# Sequence changes in a minibinder against a Pontibacillus DUF4937 protein

The target was a DUF4937 domain-containing protein from Pontibacillus.

Target sequence: MILKRIKCHVPVNLKESFQEAQTYWSDLSEMDGFSGQFGGWDSSDLETAYIFSFWEDLSSYQKFMRNMHDRFVQNNGQERTYDGIWVTLYHRESPLVIPPFAQLETCSISHKSDLESRYVFSSINNKSHTISLAFDTTPISGEVSIQLEKSWNVERL

Starting binder sequence: MAELLKRFKEIKKEFKKGISLELFEKAGDLHDMVEAAAADLAAEAPKMDKKTYEKEAKALKEILKLIDKVDKKYQKDFKFPGN

Predicted structure:
């Protein structure tokens, strides 16, 4: 399974535009190999947005990026809604087993070795670089806690 | 720090050859590592020699400058670096 983690810096005056643009990704549910998408705002830095997009494999993700991605972004004008964007690809051998996204309130992320059971992914470009995801937990020191936006949810059909 | 500088040099070398989606994603990976290192540096700062702190902070800033150059070039050439 591939995780595309997107991090955006969104100036306060652009938050409404970013919020609206992020709701226009529902057609992803029909893309071959797409496995789900959710995101929200960093609870400690309200100008930082996170988006988590899941794909069955790297090939399906790369096909989408070559053939479809620019059409989605062009239609919603999202590139004008942020002034910083960072994308990292991660891999996990096992698929995620999580509740329906509508039931999720928070996502906590960490790049350090976890002390708890979490969904762990390794960067495809640096296997020693990891991200750990946990849902609806109390964040521990050094974690980023993301308040999930239900209107950004895209389920696999 | 040693792993950060290794990745910095690799991205710098690749960037001289051109820009790609893969390089943009590698820069995103390095950005995460820099943020983690900056957080660790900030936590250590009260216990650090000032000269050592300033040297490490400067190194992290130089890496961030490269990442910004990669991001700006990618956004210019591909126009749509979103989801």
């Amino acid at each position: 399974m591939i995780l595309k983690r997107i991090k955006c810096h969104v100036p306060v005056n652009l938050k409404e535009s970013f919020q609206e643009a992020q709701t226009y990704w529902s057609d992803l549910s029909e893309m071959d190999g797409f496995s789900g998408q959710f995101g929200g705002w960093d609870s400690s830095d309200l100008e930082t947005a996170y988006i988590f997009s899941f794909w069955e494999d790297l090939s399906s993700y790369q096909k989408f990026m070559r053939n479809m991605h620019d059409r989605f972004v062009q239609n919603n004008g999202q590139e004008r809604t942020y002034d910083g964007i960072w994308v990292t690809l991660y891999h996990r051998e096992s698929p995620l087993v999580i509740p329906p996204f509508a039931q999720l309130e928070t996502c906590s992320i960490s790049h350090k070795s976890d002390l708890e059971s979490r969904y762990v992914f390794s960067s495809i470009n640096n296997k020693s670089h990891t991200i750990s995801l946990a849902f609806d937990t109390t964040p521990i020191s050094g974690e980023v806690s993301i308040q999930l936006e239900k209107s950004w949810n895209v389920e696999r059909l | 720090m040693a792993e950060l500088l290794k990745r910095f040099k690799e991205i710098k070398k690749e960037f001289k050859k051109g820009i790609s989606l893969e390089l943009f994603e590698k820069a995103g990976d390095l950005h995460d590592m820099v943020e983690a290192a900056a957080a660790d540096l900030a936590a250590e700062a009260p216990k650090m020699d000032k000269k050592t702190y300033e040297k490490e902070a400067k190194a992290l800033k130089e890496i961030l400058k490269l990442i910004d150059k990669v991001d700006k070039k990618y956004q210019k050439d591909f126009k749509f670096p979103g989801n």

All structures and outcomes described here were computed with a structural model and, although plausible, have not been verified by measurement.

## 1. K26R+E35R

When the binder carried K26R+E35R, its predicted affinity fell far below that of the starting design, which remained the baseline. Binder Lys26 had rested against target Asn125, and binder Glu35 had formed a salt bridge with target Lys7. The variant could not be placed reliably on the target. Arg35 may have repelled Lys7, but the two helix 2 changes were not tested separately.

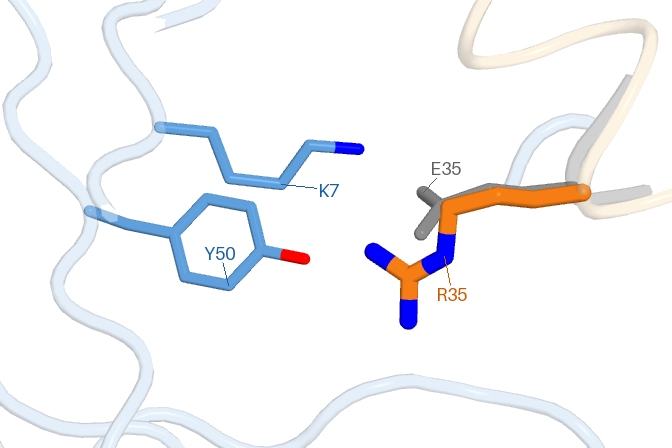
E35R beside target Lys7 and Tyr50, with the old side chain in gray, the new one in orange and target residues in blue. Dashes in these pictures mark polar contacts in a single prediction; the description keeps to bonds found in a majority of the models.

## 2. R7F+D32E

For the R7F+D32E variant, binding was expected to be stronger than the baseline's. In binder helix 1, Phe7 gave up arginine's hydrogen bond to target Asn126 and only grazed Asn125, while Glu3 gained a hydrogen bond to target Ser128. In helix 2, Glu32 kept the salt bridge with target Arg5 but exchanged hydrogen bonds to Thr88 and Tyr90 for one to His111, also packing against His111 and His129. Glutamate's longer reach may have contributed. Both changes were carried forward.

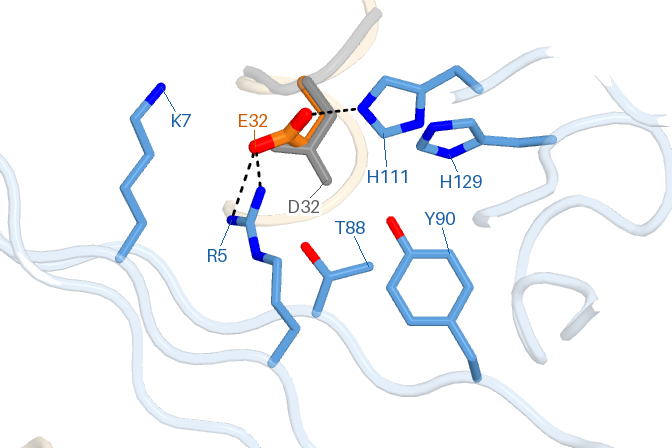
D32E among target Arg5, Lys7, Thr88, Tyr90, His111 and His129.

## 3. H31Q+M33F

H31Q+M33F was predicted to weaken affinity greatly and was set aside. In binder helix 2, Gln31 preserved histidine's packing against target Trp86 and added a hydrogen bond to it. Binder Phe33 lay against target Asn126, whereas methionine had only brushed Asn126 and His129. These contacts did not explain the loss.

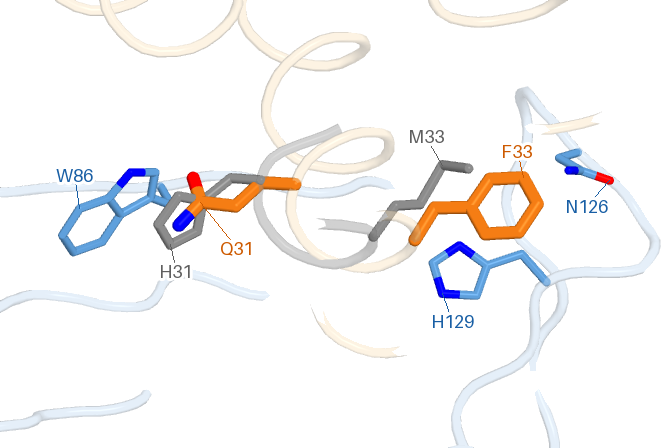
H31Q+M33F with target Trp86, Asn126 and His129.

## 4. K26S+P81Y

The K26S+P81Y changes severely hurt modelled binding and were not kept. Binder Lys26 had packed against target Asn125, and Pro81, in the binder's terminal loop, had lightly touched target His69, Tyr82 and Ile85. No dependable complex emerged. Serine may have been too short to reach Asn125, or the loop may have needed proline's rigidity.

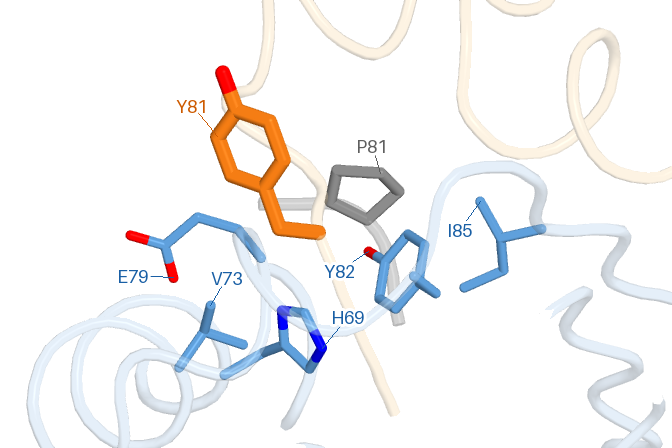
P81Y near target His69, Val73, Glu79, Tyr82 and Ile85.

## 5. H31I+N83F

With H31I+N83F, computed affinity decreased sharply, and the baseline stood. Binder His31 had lain against target Trp86. The binder's last residue, Asn83, had made a backbone hydrogen bond with target Lys4 and packed against Ile6 and Trp25. The variant's placement was uncertain, leaving either the loss of the histidine ring or crowding by phenylalanine as a possible cause.

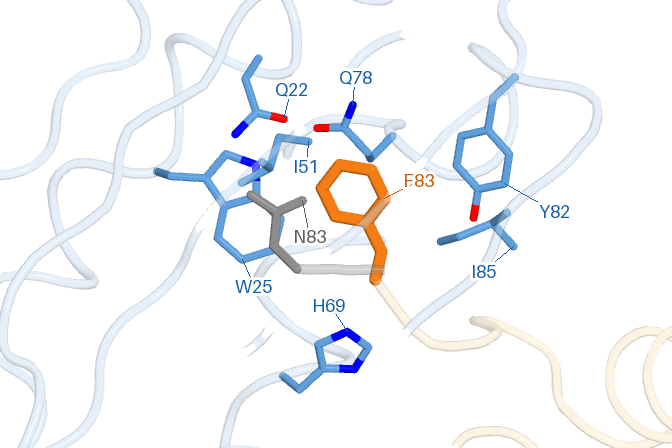
N83F among target residues including Gln22, Trp25, Ile51 and Gln78.

## 6. F7L+E32K

The F7L+E32K variant's predicted grip on the target was far looser than before, and it was discarded. No credible bound arrangement was found. Binder Phe7 had scarcely contacted target Asn125, whereas binder Glu32 had engaged target Arg5, His111 and His129. A positive charge facing Arg5 was therefore the likelier cause, although it was not isolated.

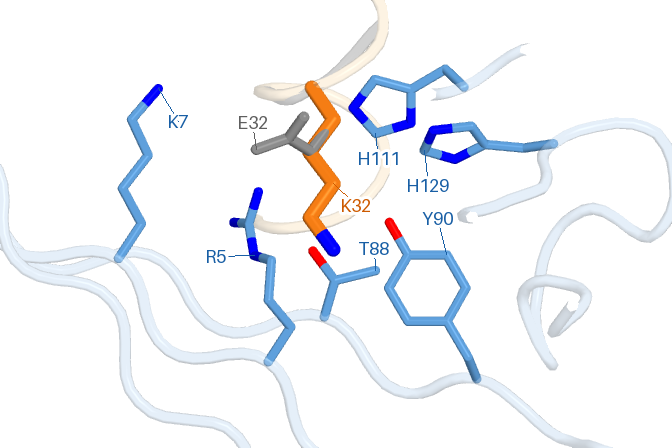
E32K overlaid on the baseline pose, with target Arg5, Lys7, Thr88, Tyr90, His111 and His129.

## 7. G82L

When the binder carried G82L, its predicted affinity held roughly steady, and the baseline was retained. Like glycine, Leu82 in the binder's loop only skimmed target Ile6, His69 and Ile85, so the added hydrophobic bulk apparently found little to pack against. New hydrogen bonds from binder Asp29 to target Asn125 and from binder Asp71 to target Trp86 brought no net benefit.

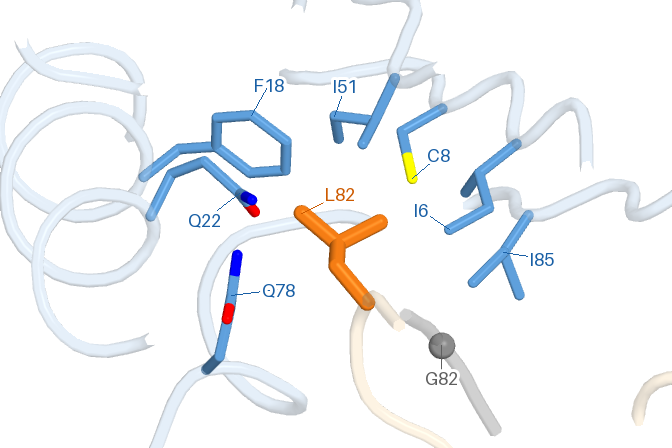
G82L near target residues including Ile6, Gln22, Ile51 and Ile85.

## 8. F7Y+K26E

For the F7Y+K26E variant, binding was expected to be weaker than the baseline's, and neither change was kept. Binder Tyr7 touched target Asn125 as faintly as phenylalanine had, while binder Glu26 lost most of lysine's packing against the same residue. That loss may have mattered, though an effect of the tyrosine could not be excluded.

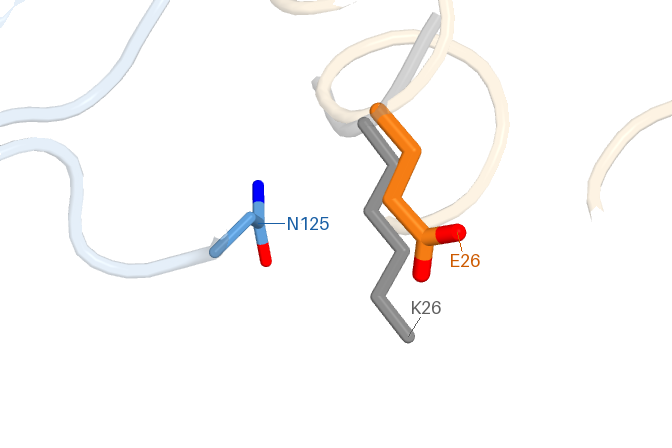
K26E beside target Asn125.

## 9. E25K

E25K was predicted to weaken affinity greatly and was rejected. Glu25, in binder helix 2, had hydrogen-bonded to target Tyr61 and packed against Tyr61 and Leu89. With lysine, the binder had no well-defined position on the target. A carboxylate can accept a hydrogen bond from a tyrosine hydroxyl and a charged amine cannot, which plausibly accounted for the difference.

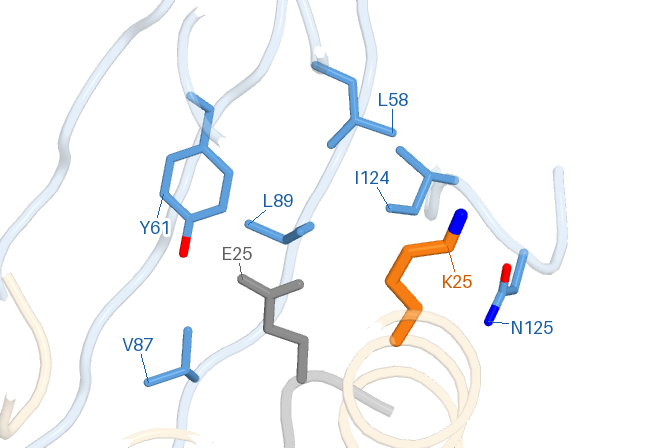
E25K with target Leu58, Tyr61, Val87, Leu89, Ile124 and Asn125.

## 10. F80K+N83R

The F80K+N83R changes were about neutral for modelled binding and were not adopted. In the binder's loop, Phe80 had covered target Asp70, Val73, Gln74 and Glu79, whereas Lys80 packed only against Asp70. Binder Arg83 kept asparagine's contacts and added hydrogen bonds to target Gln22 and Gln37, a backbone hydrogen bond with His69, and packing against Ile51 and Gln78. Gains and losses may have cancelled.

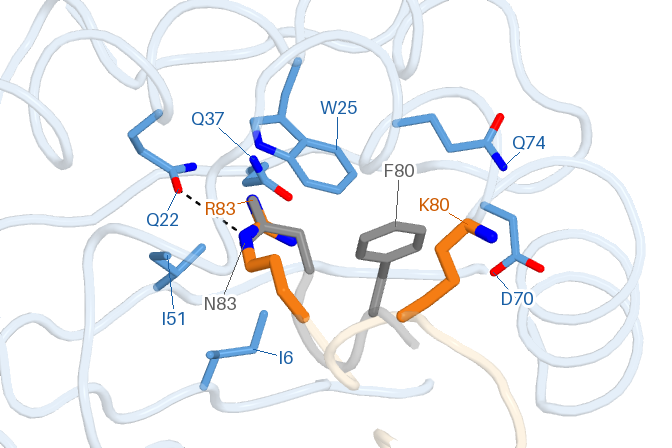
F80K+N83R with target Ile6, Gln22, Trp25, Gln37, Ile51, Asp70 and Gln74.

## 11. E32M

With E32M, computed affinity decreased sharply, so glutamate stayed. The variant yielded no trustworthy complex. Methionine is long and flexible but uncharged, and could not replace the salt bridge from binder Glu32 to target Arg5. Together with variant 6, this suggested that the position needed an acid.

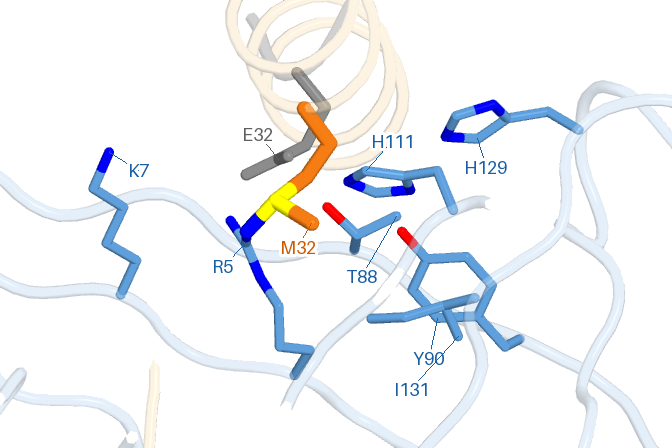
E32M among target residues including Arg5, Thr88, Tyr90, His111 and His129.

## 12. L21Y+F80R

The L21Y+F80R variant's predicted grip was far looser than before, and the baseline stood. Leu21, in binder helix 2, had made a hydrophobic contact with target Met65, and binder Phe80 had lain across target Asp70, Val73, Gln74 and Glu79. The variant's binding mode was unresolved. Because variant 10 had tolerated a positive residue at position 80, the bulkier, more polar Tyr21 was the likelier, though unproven, cause.

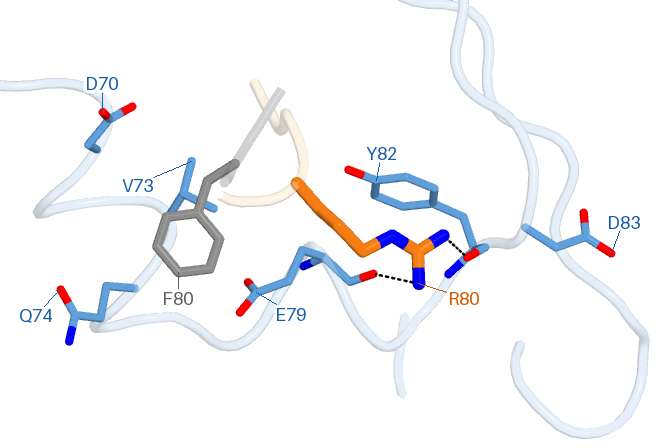
F80R near target Asp70, Val73, Gln74, Glu79, Tyr82 and Asp83.

## 13. D29E

When the binder carried D29E, its predicted affinity rose greatly. Asp29, in binder helix 2, had packed against target Thr88 and hydrogen-bonded to Ser123 and His129. Glu29 kept these contacts, added hydrogen bonds to target Asn125 and Asn126, and packed against His129. Target Thr88 lost a backbone hydrogen bond with binder Gly28 but gained a hydrogen bond with binder Glu32. The extra methylene probably let the carboxylate reach further into the target's polar loop. This variant became the baseline.

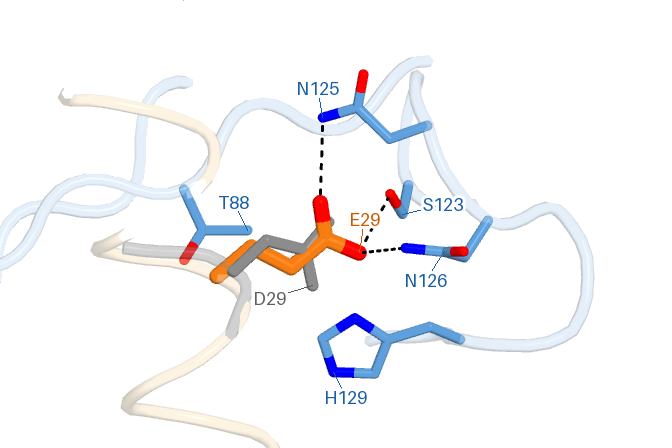
D29E with target Thr88, Ser123, Asn125, Asn126 and His129.

## 14. E25K

For E25K on the new baseline, binding was expected to be far weaker, and the change was again rejected. Binder Glu25 had by then packed against target Val87 as well as Tyr61 and Leu89, while still hydrogen-bonding to Tyr61. Lysine once more left no reliable complex, suggesting that binder Glu29 could not compensate for losing this anchor.

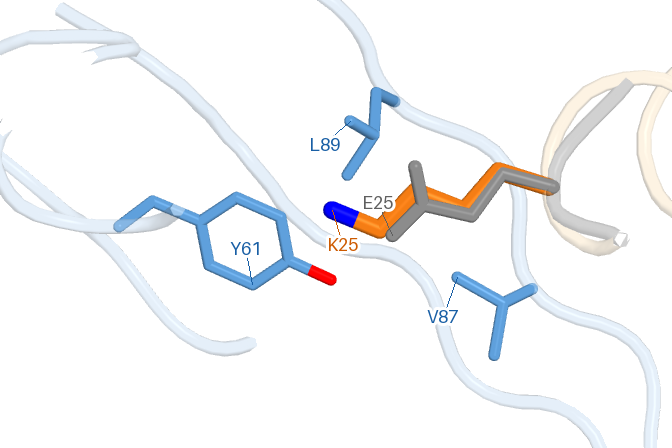
E25K overlaid on the baseline pose, with target Tyr61, Val87 and Leu89.

## 15. I67V+F80K

I67V+F80K was predicted to improve affinity, and both changes were carried forward. In binder helix 3, Val67 only grazed target Trp86, as isoleucine had. Of phenylalanine's contacts, binder Lys80 retained only target Val73, so the changed residues did not themselves explain the gain. It may have been indirect: binder Asn83 gained backbone and side-chain hydrogen bonds with target Gln78, and binder Phe7 settled against target Asn126.

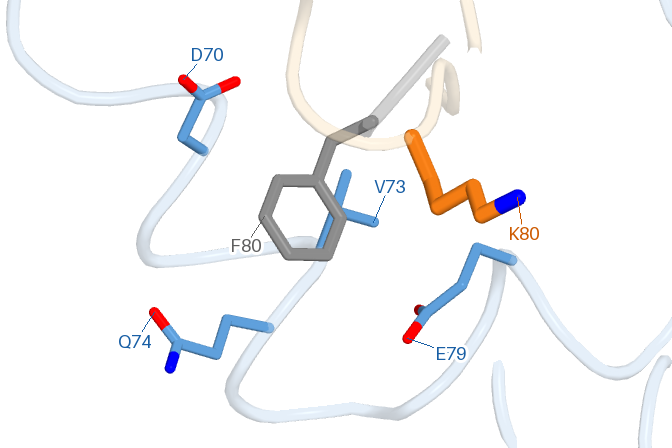
F80K beside target Asp70, Val73, Gln74 and Glu79.

## 16. E3D+D71I

The E3D+D71I changes were roughly neutral for modelled binding and were not kept. In binder helix 3, Ile71 packed against target Trp86, which aspartate had hardly reached. However, the shorter binder Asp3 lost the hydrogen bond to target Ser128, and binder Asn83 traded its bonds with target Gln78 for one with Gln37. These losses may have offset the new packing.

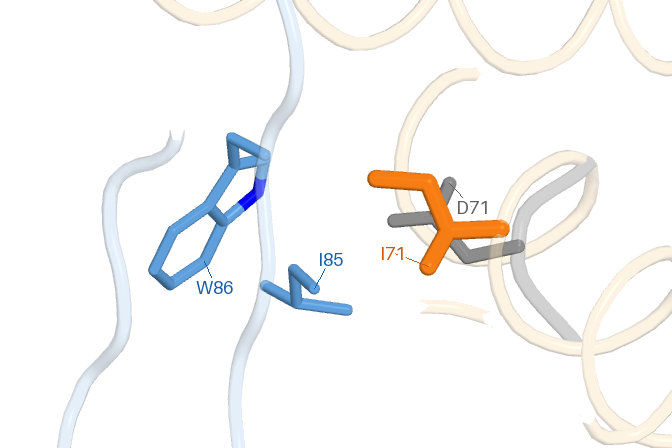
D71I beside target Ile85 and Trp86.

## 17. F78G

With F78G, computed affinity stayed about the same, and the baseline was unchanged. Phe78, in the binder's loop, had made no consistent target contact, and glycine only brushed target Asp70. The loop appeared to rearrange without net gain. Binder Lys80 acquired a salt bridge with target Glu79 and a backbone hydrogen bond with His69, while binder Asn83 exchanged hydrogen bonds with target Gln22 and Gln78 for one with Gln37.

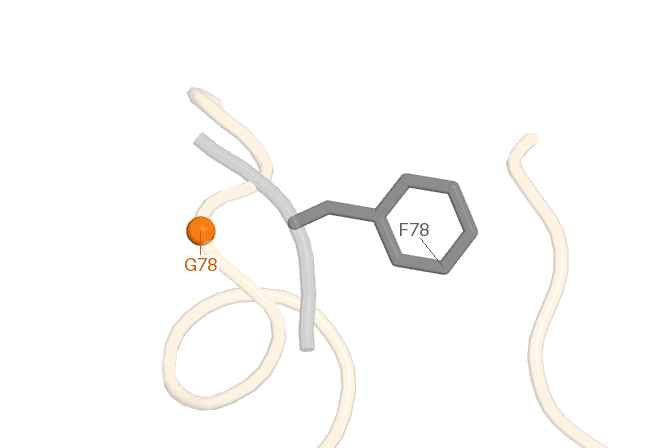
F78G, with no target residue close enough to be drawn.

## 18. E25Q+G82Y

The E25Q+G82Y variant's predicted grip was far looser than before, and it was discarded. Binder Gln25 still packed against target Leu89 but lost Tyr61 and Val87. The binder's new Tyr82 hydrogen-bonded to target Tyr61 instead and pressed against Lys4, Met65 and Val87, whereas glycine had made only glancing contacts. Binder Glu29 also lost its bond to target Asn126. The result fitted a need for an acid at position 25, although the tyrosine may also have displaced the binder.

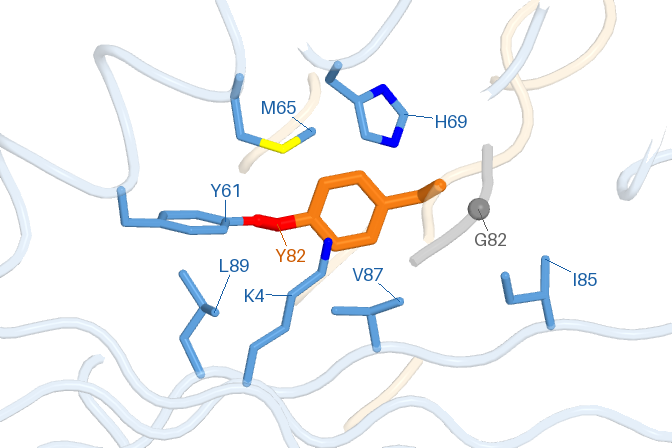
G82Y among target Lys4, Tyr61, Met65, His69, Ile85, Val87 and Leu89.

## 19. D71I+F78G

When the binder carried D71I+F78G, its predicted affinity rose, and both changes were kept. Binder Ile71 again turned a marginal contact with target Trp86 into hydrophobic packing. Binder Gly78 only skimmed target Asp70, but nearby binder Lys80 gained a backbone hydrogen bond with Asp70 and a salt bridge with target Glu79. F78G had been neutral alone, as had D71I alongside E3D, so the packing and a more flexible loop may have worked together, or E3D may have masked the isoleucine's benefit.

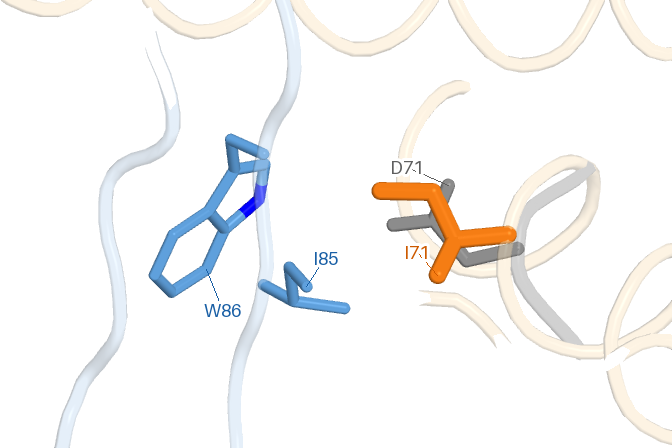
D71I with target Ile85 and Trp86.

## Final design and target preferences

Variant 19 was the best design overall. It carried R7F+D29E+D32E+I67V+D71I+F78G+F80K and was predicted to bind far better than the starting design, through a confidently modelled interface.

Final binder sequence: MAELLKFFKEIKKEFKKGISLELFEKAGELHEMVEAAAADLAAEAPKMDKKTYEKEAKALKEILKLVDKVIKKYQKDGKKPGN

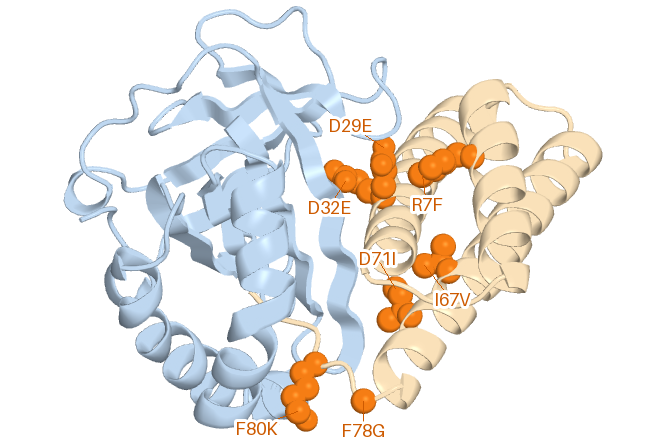
The final complex, with the target in pale blue, the binder in pale orange and side chains that differ from the start as orange spheres.

The predictions favored an acidic face on binder helix 2: Glu25 against target Tyr61, Glu29 reaching target Ser123, Asn125, Asn126 and His129, and Glu32 paired with target Arg5. Single changes supported each of these, and at position 29 length mattered even when charge was unchanged. Paired changes gave less direct support for keeping binder Glu35 opposite target Lys7, and binder Leu21, Lys26 and His31 against target Met65, Asn125 and Trp86, respectively. Binder Phe24 packed against target Val87 but was never varied.

Outside that helix, the predictions favored a combination of hydrophobic Ile71 against target Trp86, flexible Gly78, and Lys80 near target Asp70 and Glu79. The binder's loop retained Pro81 and ended in a polar residue able to hydrogen-bond to target glutamines. The clearest things to avoid were removing or reversing the negative charges at binder positions 25 and 32, and probably reversing that at 35. New aromatic residues at binder positions 21, 33, 81, 82 and 83 also accompanied large predicted losses, although each was tested only alongside another change.